Fitting a nanobody to a chagasin domain

How does one binder satisfy a surface that mixes aromatic rings, small polar groups and charges of both signs? Rings invite hydrophobic cover, while polar groups need partners to replace the water they lose. This is the problem posed by our target, a proteinase inhibitor I42 chagasin domain-containing protein from Acetobacteraceae.

The target sequence is: MKKLIVFLAIMIPNIAFADDGAITSKVNDTFNFELKSNPSTGYGWMIKKIPDNVVLFSMSYIPSKDCENGMAGCGGVERFYFKSIKAGSGKIELKYGRAFESLPKESTFKYVNVTK

The starting nanobody is: QVQLQESGGGLVQAGSSLRLACAATGSILRILEFGWYRQAPGKQRGMVAIISSDGSTNYADSVKGRFTISRDNAKNTVYLQMNSLKPEDTATYYCHALVLTRRGGIVVPDDYWGQGTQVTVSS

Structure prediction before any mutation:
Amino acid sequence: MKKLIVFLAIMIPNIAFADDGAITSKVNDTFNFELKSNPSTGYGWMIKKIPDNVVLFSMSYIPSKDCENGMAGCGGVERFYFKSIKAGSGKIELKYGRAFESLPKESTFKYVNVTK
Amino acid sequence: QVQLQESGGGLVQAGSSLRLACAATGSILRILEFGWYRQAPGKQRGMVAIISSDGSTNYADSVKGRFTISRDNAKNTVYLQMNSLKPEDTATYYCHALVLTRRGGIVVPDDYWGQGTQVTVSS
Repeated sequence: MKKLIVFLAIMIPNIAFADDGAITSKVNDTFNFELKSNPSTGYGWMIKKIPDNVVLFSMSYIPSKDCENGMAGCGGVERFYFKSIKAGSGKIELKYGRAFESLPKESTFKYVNVTK
Repeated sequence: QVQLQESGGGLVQAGSSLRLACAATGSILRILEFGWYRQAPGKQRGMVAIISSDGSTNYADSVKGRFTISRDNAKNTVYLQMNSLKPEDTATYYCHALVLTRRGGIVVPDDYWGQGTQVTVSS
């Protein structure tokens, strides 16, 4: 009796280490992400750069549960809504500051991979 | 992470002065804002004074002209000078900081609070 041995070849892809926070989306799908924010004296997220494979279509501020109870000094999150319009990789650049001040040098990036 | 420690509270007579201090320690890129808040028994925590990184200030109406907020950026410390104290100023005073930090390779703000210091003003 011949034993049939089936070898499952597990391909381990040679992956350059990607940012664990990368967003994956398909063309025509939407996605969102949140960033902590406290809009006390005018601080907020400013979008410095959007890659051409996505479009921002909405943003909102969502106060924390503590703000719903009327507590002063609370913060929340800013939520950003995007539509994926073209396949490719890109990054969204954001800066946290006040609009009437010079742009801060520090940046936050959200990496986006859009597939067909 | 970041810790805030208040000091300078106590029991004083009406008309007296106190100076509160709050020092921030830990992983700090920049303190965007310091604030003092207070909570009396049976009330919600309310804003007393705020100072931004550019030195601009905002005060609650009930303390304008009597209280002065200041900051020392070299020491990461905020102060509240409280003059002409009244019994209605009796509260626990909390230090707050909006702090820009680096977490996992990204730059984000976060809110930090002290444990509070008691200020009691007797008539």

All structures and outcomes here are computed predictions, plausible but untested by experiment. Numbering runs sequentially along each chain and follows no antibody scheme.

At the start, binder Leu32 in the CDR1 loop and Leu98 and Pro109 in CDR3 cover target Tyr43, Trp45 and Tyr96. CDR2 faces target Thr41, Arg98 and Glu101, and the framework meets the target loop from Asn69 to Gly73. Every edit is made to the binder, and each variant is compared with the parent sequence, the best design so far.

Problem: Is the binder worse after leucine 32 to methionine, serine 56 to tryptophan and proline 109 to tryptophan?

Solution: Yes, it is predicted to bind far worse, with no reliable placement on the target. Binder Pro109 normally rests against target Trp45 and Tyr96, where tryptophan may be too bulky, but the edits in CDR1 and CDR2 could also be responsible.

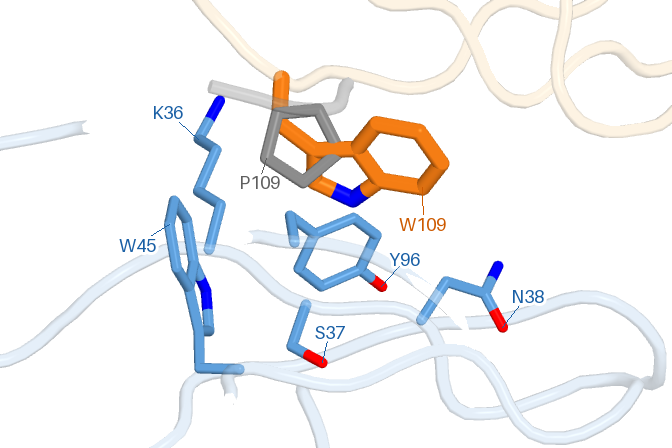
Proline 109 to tryptophan is overlaid on the parent pose near target Trp45 and Tyr96, with the old side chain gray, the new one orange and target residues blue. In every panel, a dashed line is a polar contact in that particular model; some don't hold up in repeat predictions, and the text doesn't count them.

Problem: Do isoleucine 50 to valine, proline 109 to lysine and aspartate 111 to proline weaken or strengthen binding?

Solution: They greatly weaken predicted binding and leave the pose uncertain. In the parent sequence, Ile50 touches target Thr41 and Asp111 hydrogen-bonds to target Asn38. Proline cannot copy that bond, and lysine would bring charge to an aromatic patch, though no single cause is isolated.

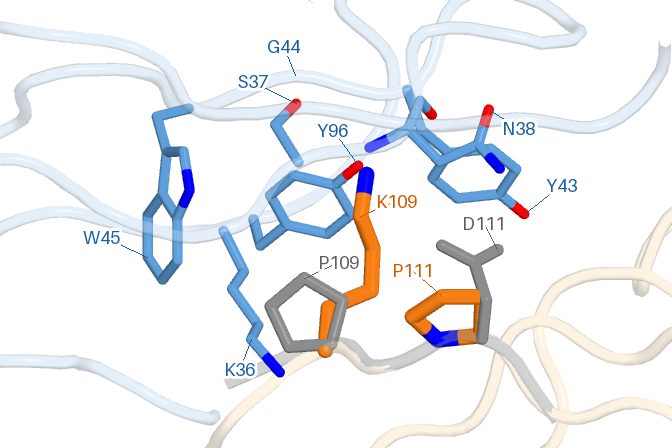
Proline 109 to lysine and aspartate 111 to proline are overlaid on the parent pose near target Asn38, Trp45 and Tyr96.

Problem: What is the expected outcome of arginine 30 to tyrosine?

Solution: Probably diminished binding. This CDR1 position trades a salt bridge with target Glu106 for contact with target Pro104, and binder Asp54 loses its salt bridge to target Arg98. The new packing apparently does not repay the losses.

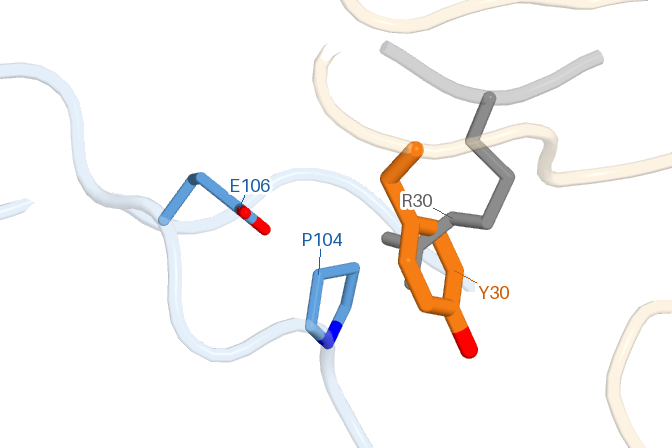
Arginine 30 to tyrosine is shown beside target Pro104 and Glu106.

Problem: Is leucine 32 to isoleucine an upgrade or a downgrade?

Solution: A predicted downgrade. Isoleucine still touches target Tyr43 and Tyr96, but the backbone hydrogen bond to Tyr43 disappears, as does binder Leu98's contact with that ring. Branching at the beta carbon, next to the backbone, may fit poorly here.

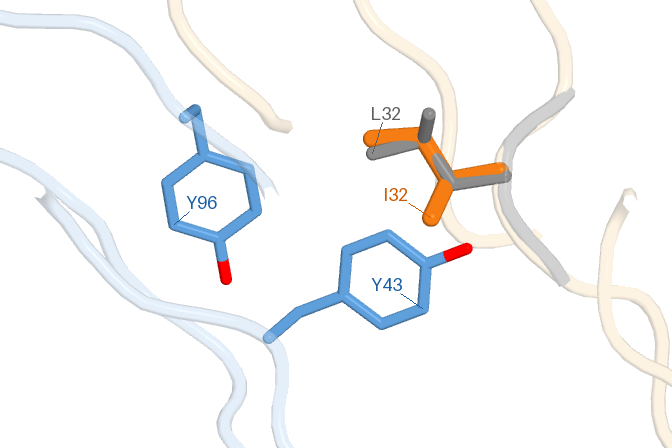
Leucine 32 to isoleucine is shown with target Tyr43 and Tyr96.

Problem: How does the valine 107 to threonine variant bind compared with the parent sequence?

Solution: Much more weakly, according to the prediction, and without a settled pose. Binder Val107 in CDR3 lies against target Glu106 and makes a backbone hydrogen bond to target Thr108. Threonine has nearly the same shape, so its polarity is a likely culprit.

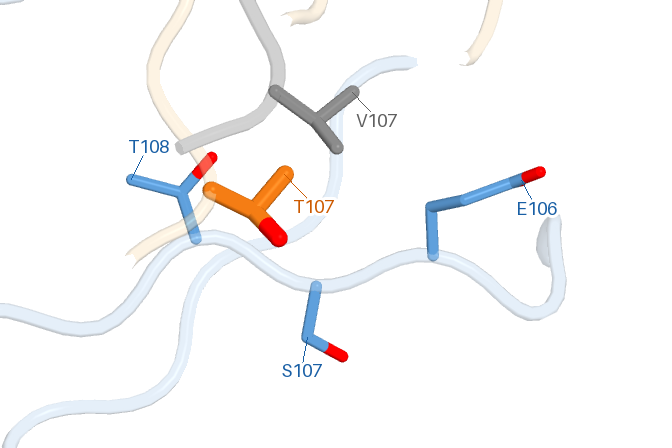
Valine 107 to threonine is shown along target Glu106, Ser107 and Thr108.

Problem: Do glutamate 33 to aspartate, leucine 100 to lysine and aspartate 111 to histidine enhance affinity?

Solution: No, computed affinity falls sharply, and no dependable complex emerges. Binder Glu33 hydrogen-bonds to target Ser40 and Thr41, which a shorter aspartate might not reach. The other edits alter residues touching target Glu106 and Asn38, so the cause stays open.

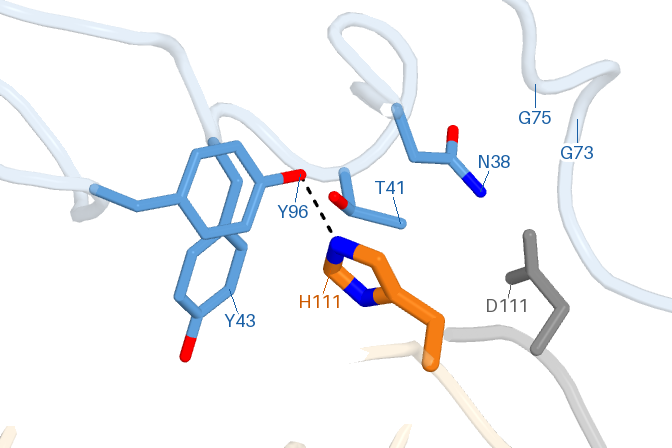
Aspartate 111 to histidine is shown near target Asn38, Thr41 and Tyr43.

Problem: Is the binder worse after arginine 30 to tyrosine, leucine 32 to phenylalanine and glutamate 33 to glutamine?

Solution: No, it is predicted to bind better, and it becomes the parent sequence. Binder Phe32 keeps leucine's contacts and joins Tyr30 against target Pro104. Binder Gln33 retains the hydrogen bond to target Thr41, loses the one to Ser40 and gains contact with Tyr43. Since Tyr30 alone is unfavorable, the benefit presumably comes from its companions or from the combination.

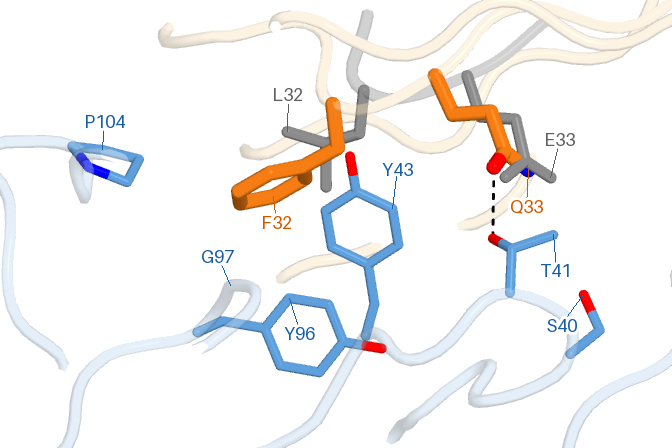
Leucine 32 to phenylalanine and glutamate 33 to glutamine are shown with target Thr41, Tyr43, Tyr96 and Pro104.

Problem: Does tyrosine 30 to phenylalanine weaken or strengthen binding?

Solution: Neither; modelled binding is steady, and Tyr30 stays. Either ring leans on target Pro104, suggesting that the hydroxyl adds little.

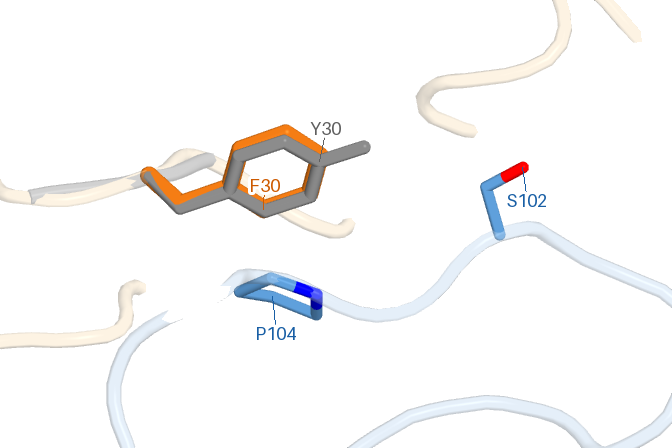
Tyrosine 30 to phenylalanine is shown beside target Ser102 and Pro104.

Problem: What should we expect from phenylalanine 32 to leucine with valine 107 to isoleucine?

Solution: Probably unchanged binding, so neither edit is kept. Binder positions 30 and 32 lose touch with target Pro104, but leucine still covers target Tyr43 and Tyr96. Isoleucine preserves the contacts with target Glu106 and Thr108. Both hydrophobic replacements seem tolerable, at least together.

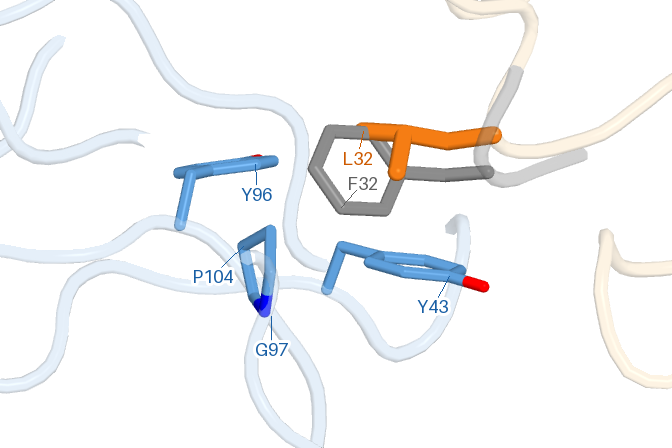
Phenylalanine 32 to leucine is shown with target Tyr43, Tyr96 and Pro104.

Problem: Is combining tyrosine 30 to asparagine, leucine 100 to isoleucine and proline 109 to alanine an upgrade or a downgrade?

Solution: A large predicted downgrade, with no trustworthy pose. Binder Tyr30 and Leu100 normally meet target Pro104, while binder Pro109 meets target Trp45 and Tyr96. Disturbing both nonpolar patches at once may cost too much packing.

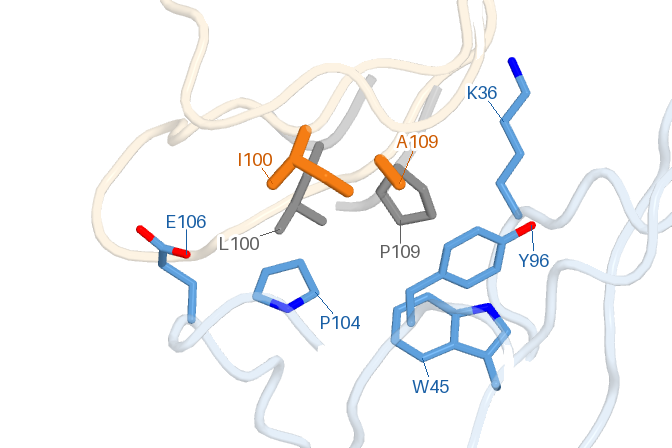
Proline 109 to alanine and leucine 100 to isoleucine are overlaid on the parent pose near target Trp45, Tyr96 and Pro104.

Problem: Do aspartate 54 to asparagine, aspartate 110 to glutamate and aspartate 111 to asparagine enhance affinity?

Solution: No, predicted affinity is greatly diminished and the placement is unclear. Neutralizing binder Asp54 could ease repulsion from target Glu101. However, binder Asp110 forms a salt bridge with target Lys36 and binder Asp111 bonds to target Asn38, pairings that may depend on exact length and chemistry.

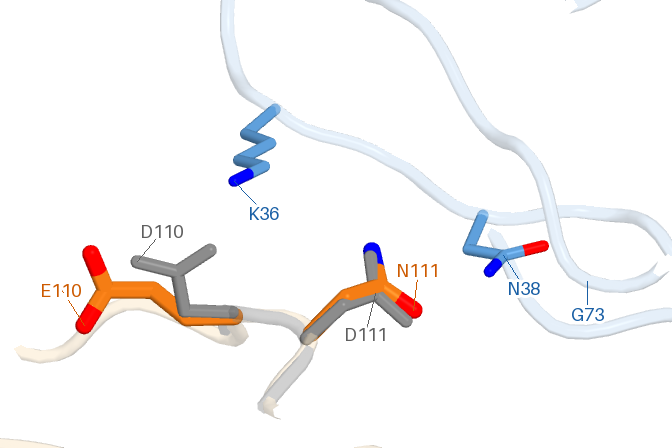
Aspartate 110 to glutamate and aspartate 111 to asparagine are overlaid on the parent pose near target Lys36 and Asn38.

Problem: Is the binder worse after serine 53 to asparagine and aspartate 111 to tryptophan?

Solution: Yes, far worse in the prediction, which cannot place it reliably. Binder Ser53 only grazes the target, so suspicion falls, without proof, on the large ring replacing a hydrogen-bond partner of target Asn38.

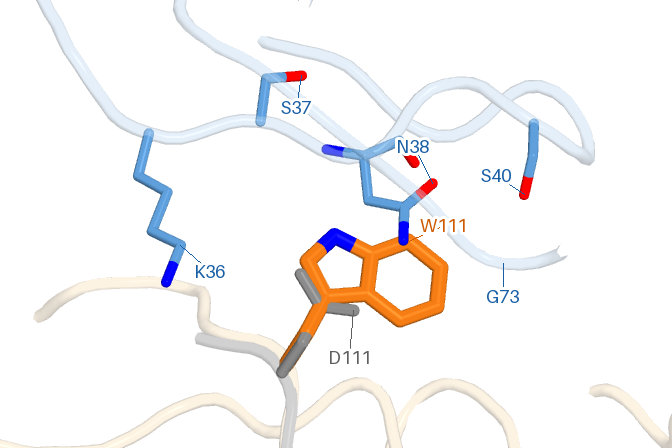
Aspartate 111 to tryptophan is overlaid on the parent pose near target Asn38, Ser40 and Gly73.

Problem: Does phenylalanine 32 to isoleucine weaken or strengthen binding?

Solution: It greatly weakens modelled binding, and no clear pose remains. The edit removes the ring touching target Tyr43, Tyr96 and Pro104. Because leucine seems tolerated here, isoleucine's shape is the likelier problem.

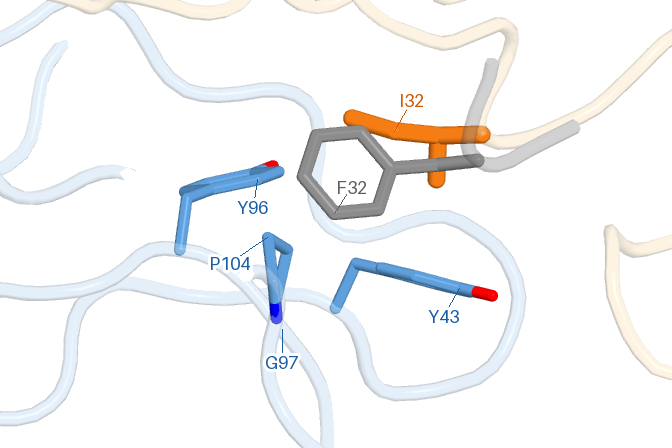
Phenylalanine 32 to isoleucine is shown with target Tyr43, Tyr96 and Pro104.

Problem: What is the expected outcome of valine 108 to threonine?

Solution: Probably improved binding, and the edit is carried forward. Neither side chain at this CDR3 position touches the target steadily. Elsewhere, binder Gln33 gains a hydrogen bond to target Ser40, and binder Ser53 and the Asp54 backbone bond to target Glu101, while binder Ser52 releases target Arg98. The effect appears indirect.

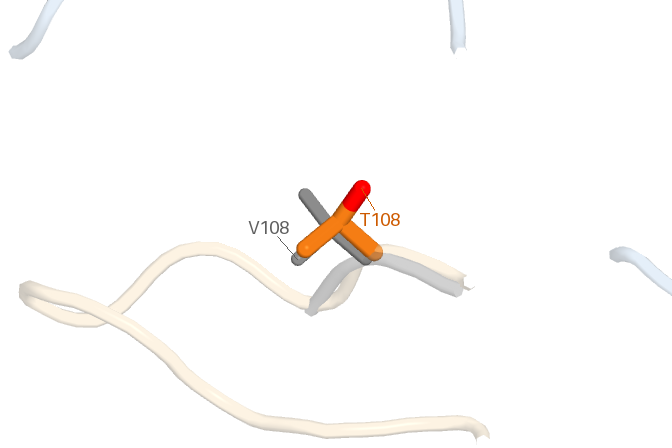
Valine 108 to threonine is shown, with no target residue near enough to draw.

Problem: Is leucine 29 to phenylalanine with valine 107 to alanine an upgrade or a downgrade?

Solution: A steep computed downgrade. Both positions still touch target Glu106, but the CDR2 hydrogen bonds to target Glu101 vanish. Alanine also loses contact with target Ser107 and may be too small, although binder Phe29 could share the blame.

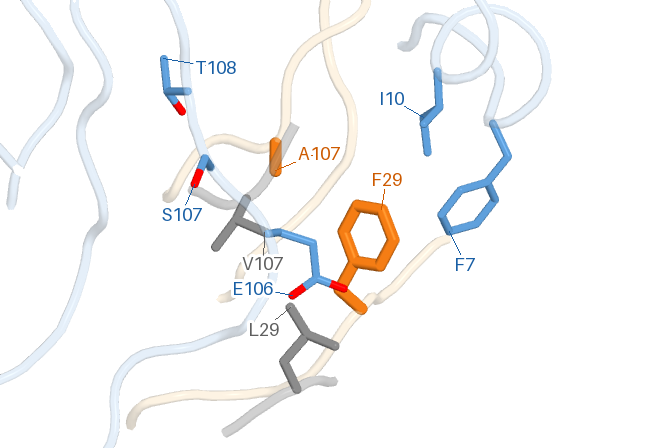
Valine 107 to alanine and leucine 29 to phenylalanine are shown with target Glu106, Ser107 and Thr108.

Problem: How does the phenylalanine 32 to valine variant bind compared with the parent sequence?

Solution: It is expected to bind far more weakly. Valine keeps the backbone hydrogen bond and touches target Tyr43 and Tyr96, but no longer reaches target Gly97 or Pro104. Another beta-branched residue fares poorly, and keeping that bond is evidently not enough.

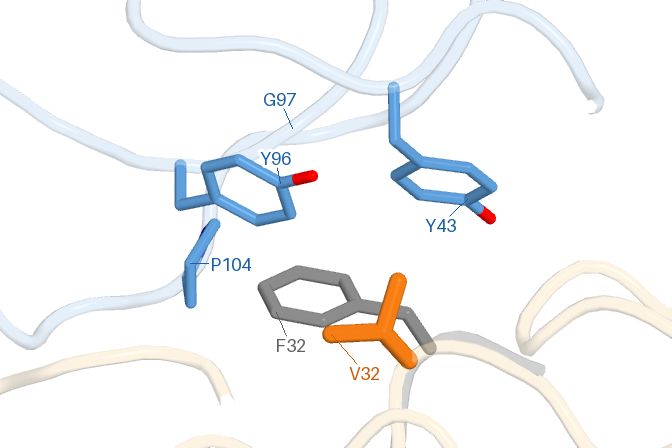
Phenylalanine 32 to valine is shown with target Tyr43, Tyr96, Gly97 and Pro104.

Problem: Do isoleucine 50 to leucine and threonine 101 to isoleucine enhance affinity?

Solution: Yes, predicted affinity is enhanced, and both edits are kept. Binder Leu50 only brushes target Ser40 and Thr41, and binder Ile101 makes no lasting contact. Binder Gln33 regains contact with target Tyr43, while binder Asp54 loses its backbone bond to target Glu101. These shifts do not clearly explain the gain.

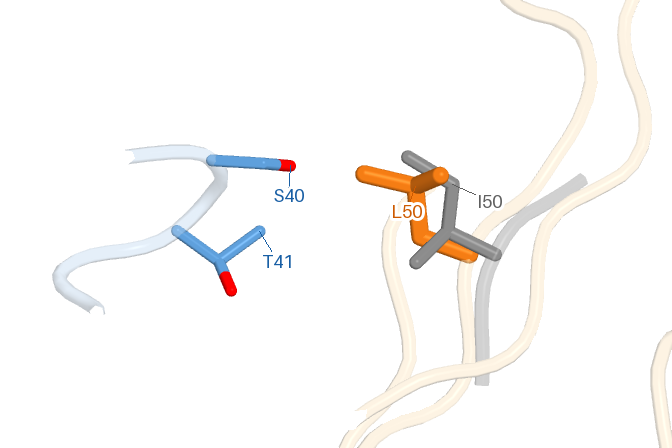
Isoleucine 50 to leucine is shown beside target Ser40 and Thr41.

This last variant is the best overall, with a confidently modelled interface and far better predicted binding than the start. It carries Tyr30, Phe32, Gln33, Leu50, Ile101 and Thr108.

Its sequence is: QVQLQESGGGLVQAGSSLRLACAATGSILYIFQFGWYRQAPGKQRGMVALISSDGSTNYADSVKGRFTISRDNAKNTVYLQMNSLKPEDTATYYCHALVLIRRGGIVTPDDYWGQGTQVTVSS

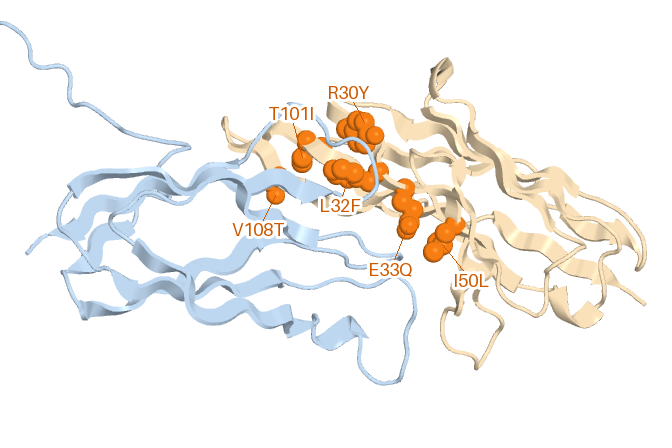
The final complex is shown with the target pale blue, the binder pale orange and the side chains that differ from the start as orange spheres.

The predictions favor hydrophobic cover for target Tyr43, Trp45, Tyr96 and Pro104. On the binder, that means phenylalanine or perhaps leucine at 32, proline at 109, and an aromatic ring at 30 when accompanied by the other CDR1 edits. Binder position 107 suits valine or perhaps isoleucine, with its backbone bonded to target Thr108.

Around this core, the favored design pairs binder Gln33 with target Ser40 and Thr41, CDR2 with target Arg98 and Glu101, and binder Asp110 with target Lys36, while the framework holds the target loop around Ala72. Binder positions without steady contact, such as 108, can also help.

The predictions argue against beta-branched residues at binder position 32, and against threonine or possibly alanine at 107. They also favor leaving binder Pro109 and Asp111 alone, although neither is tested in isolation and Asp111 is not among the final contacts.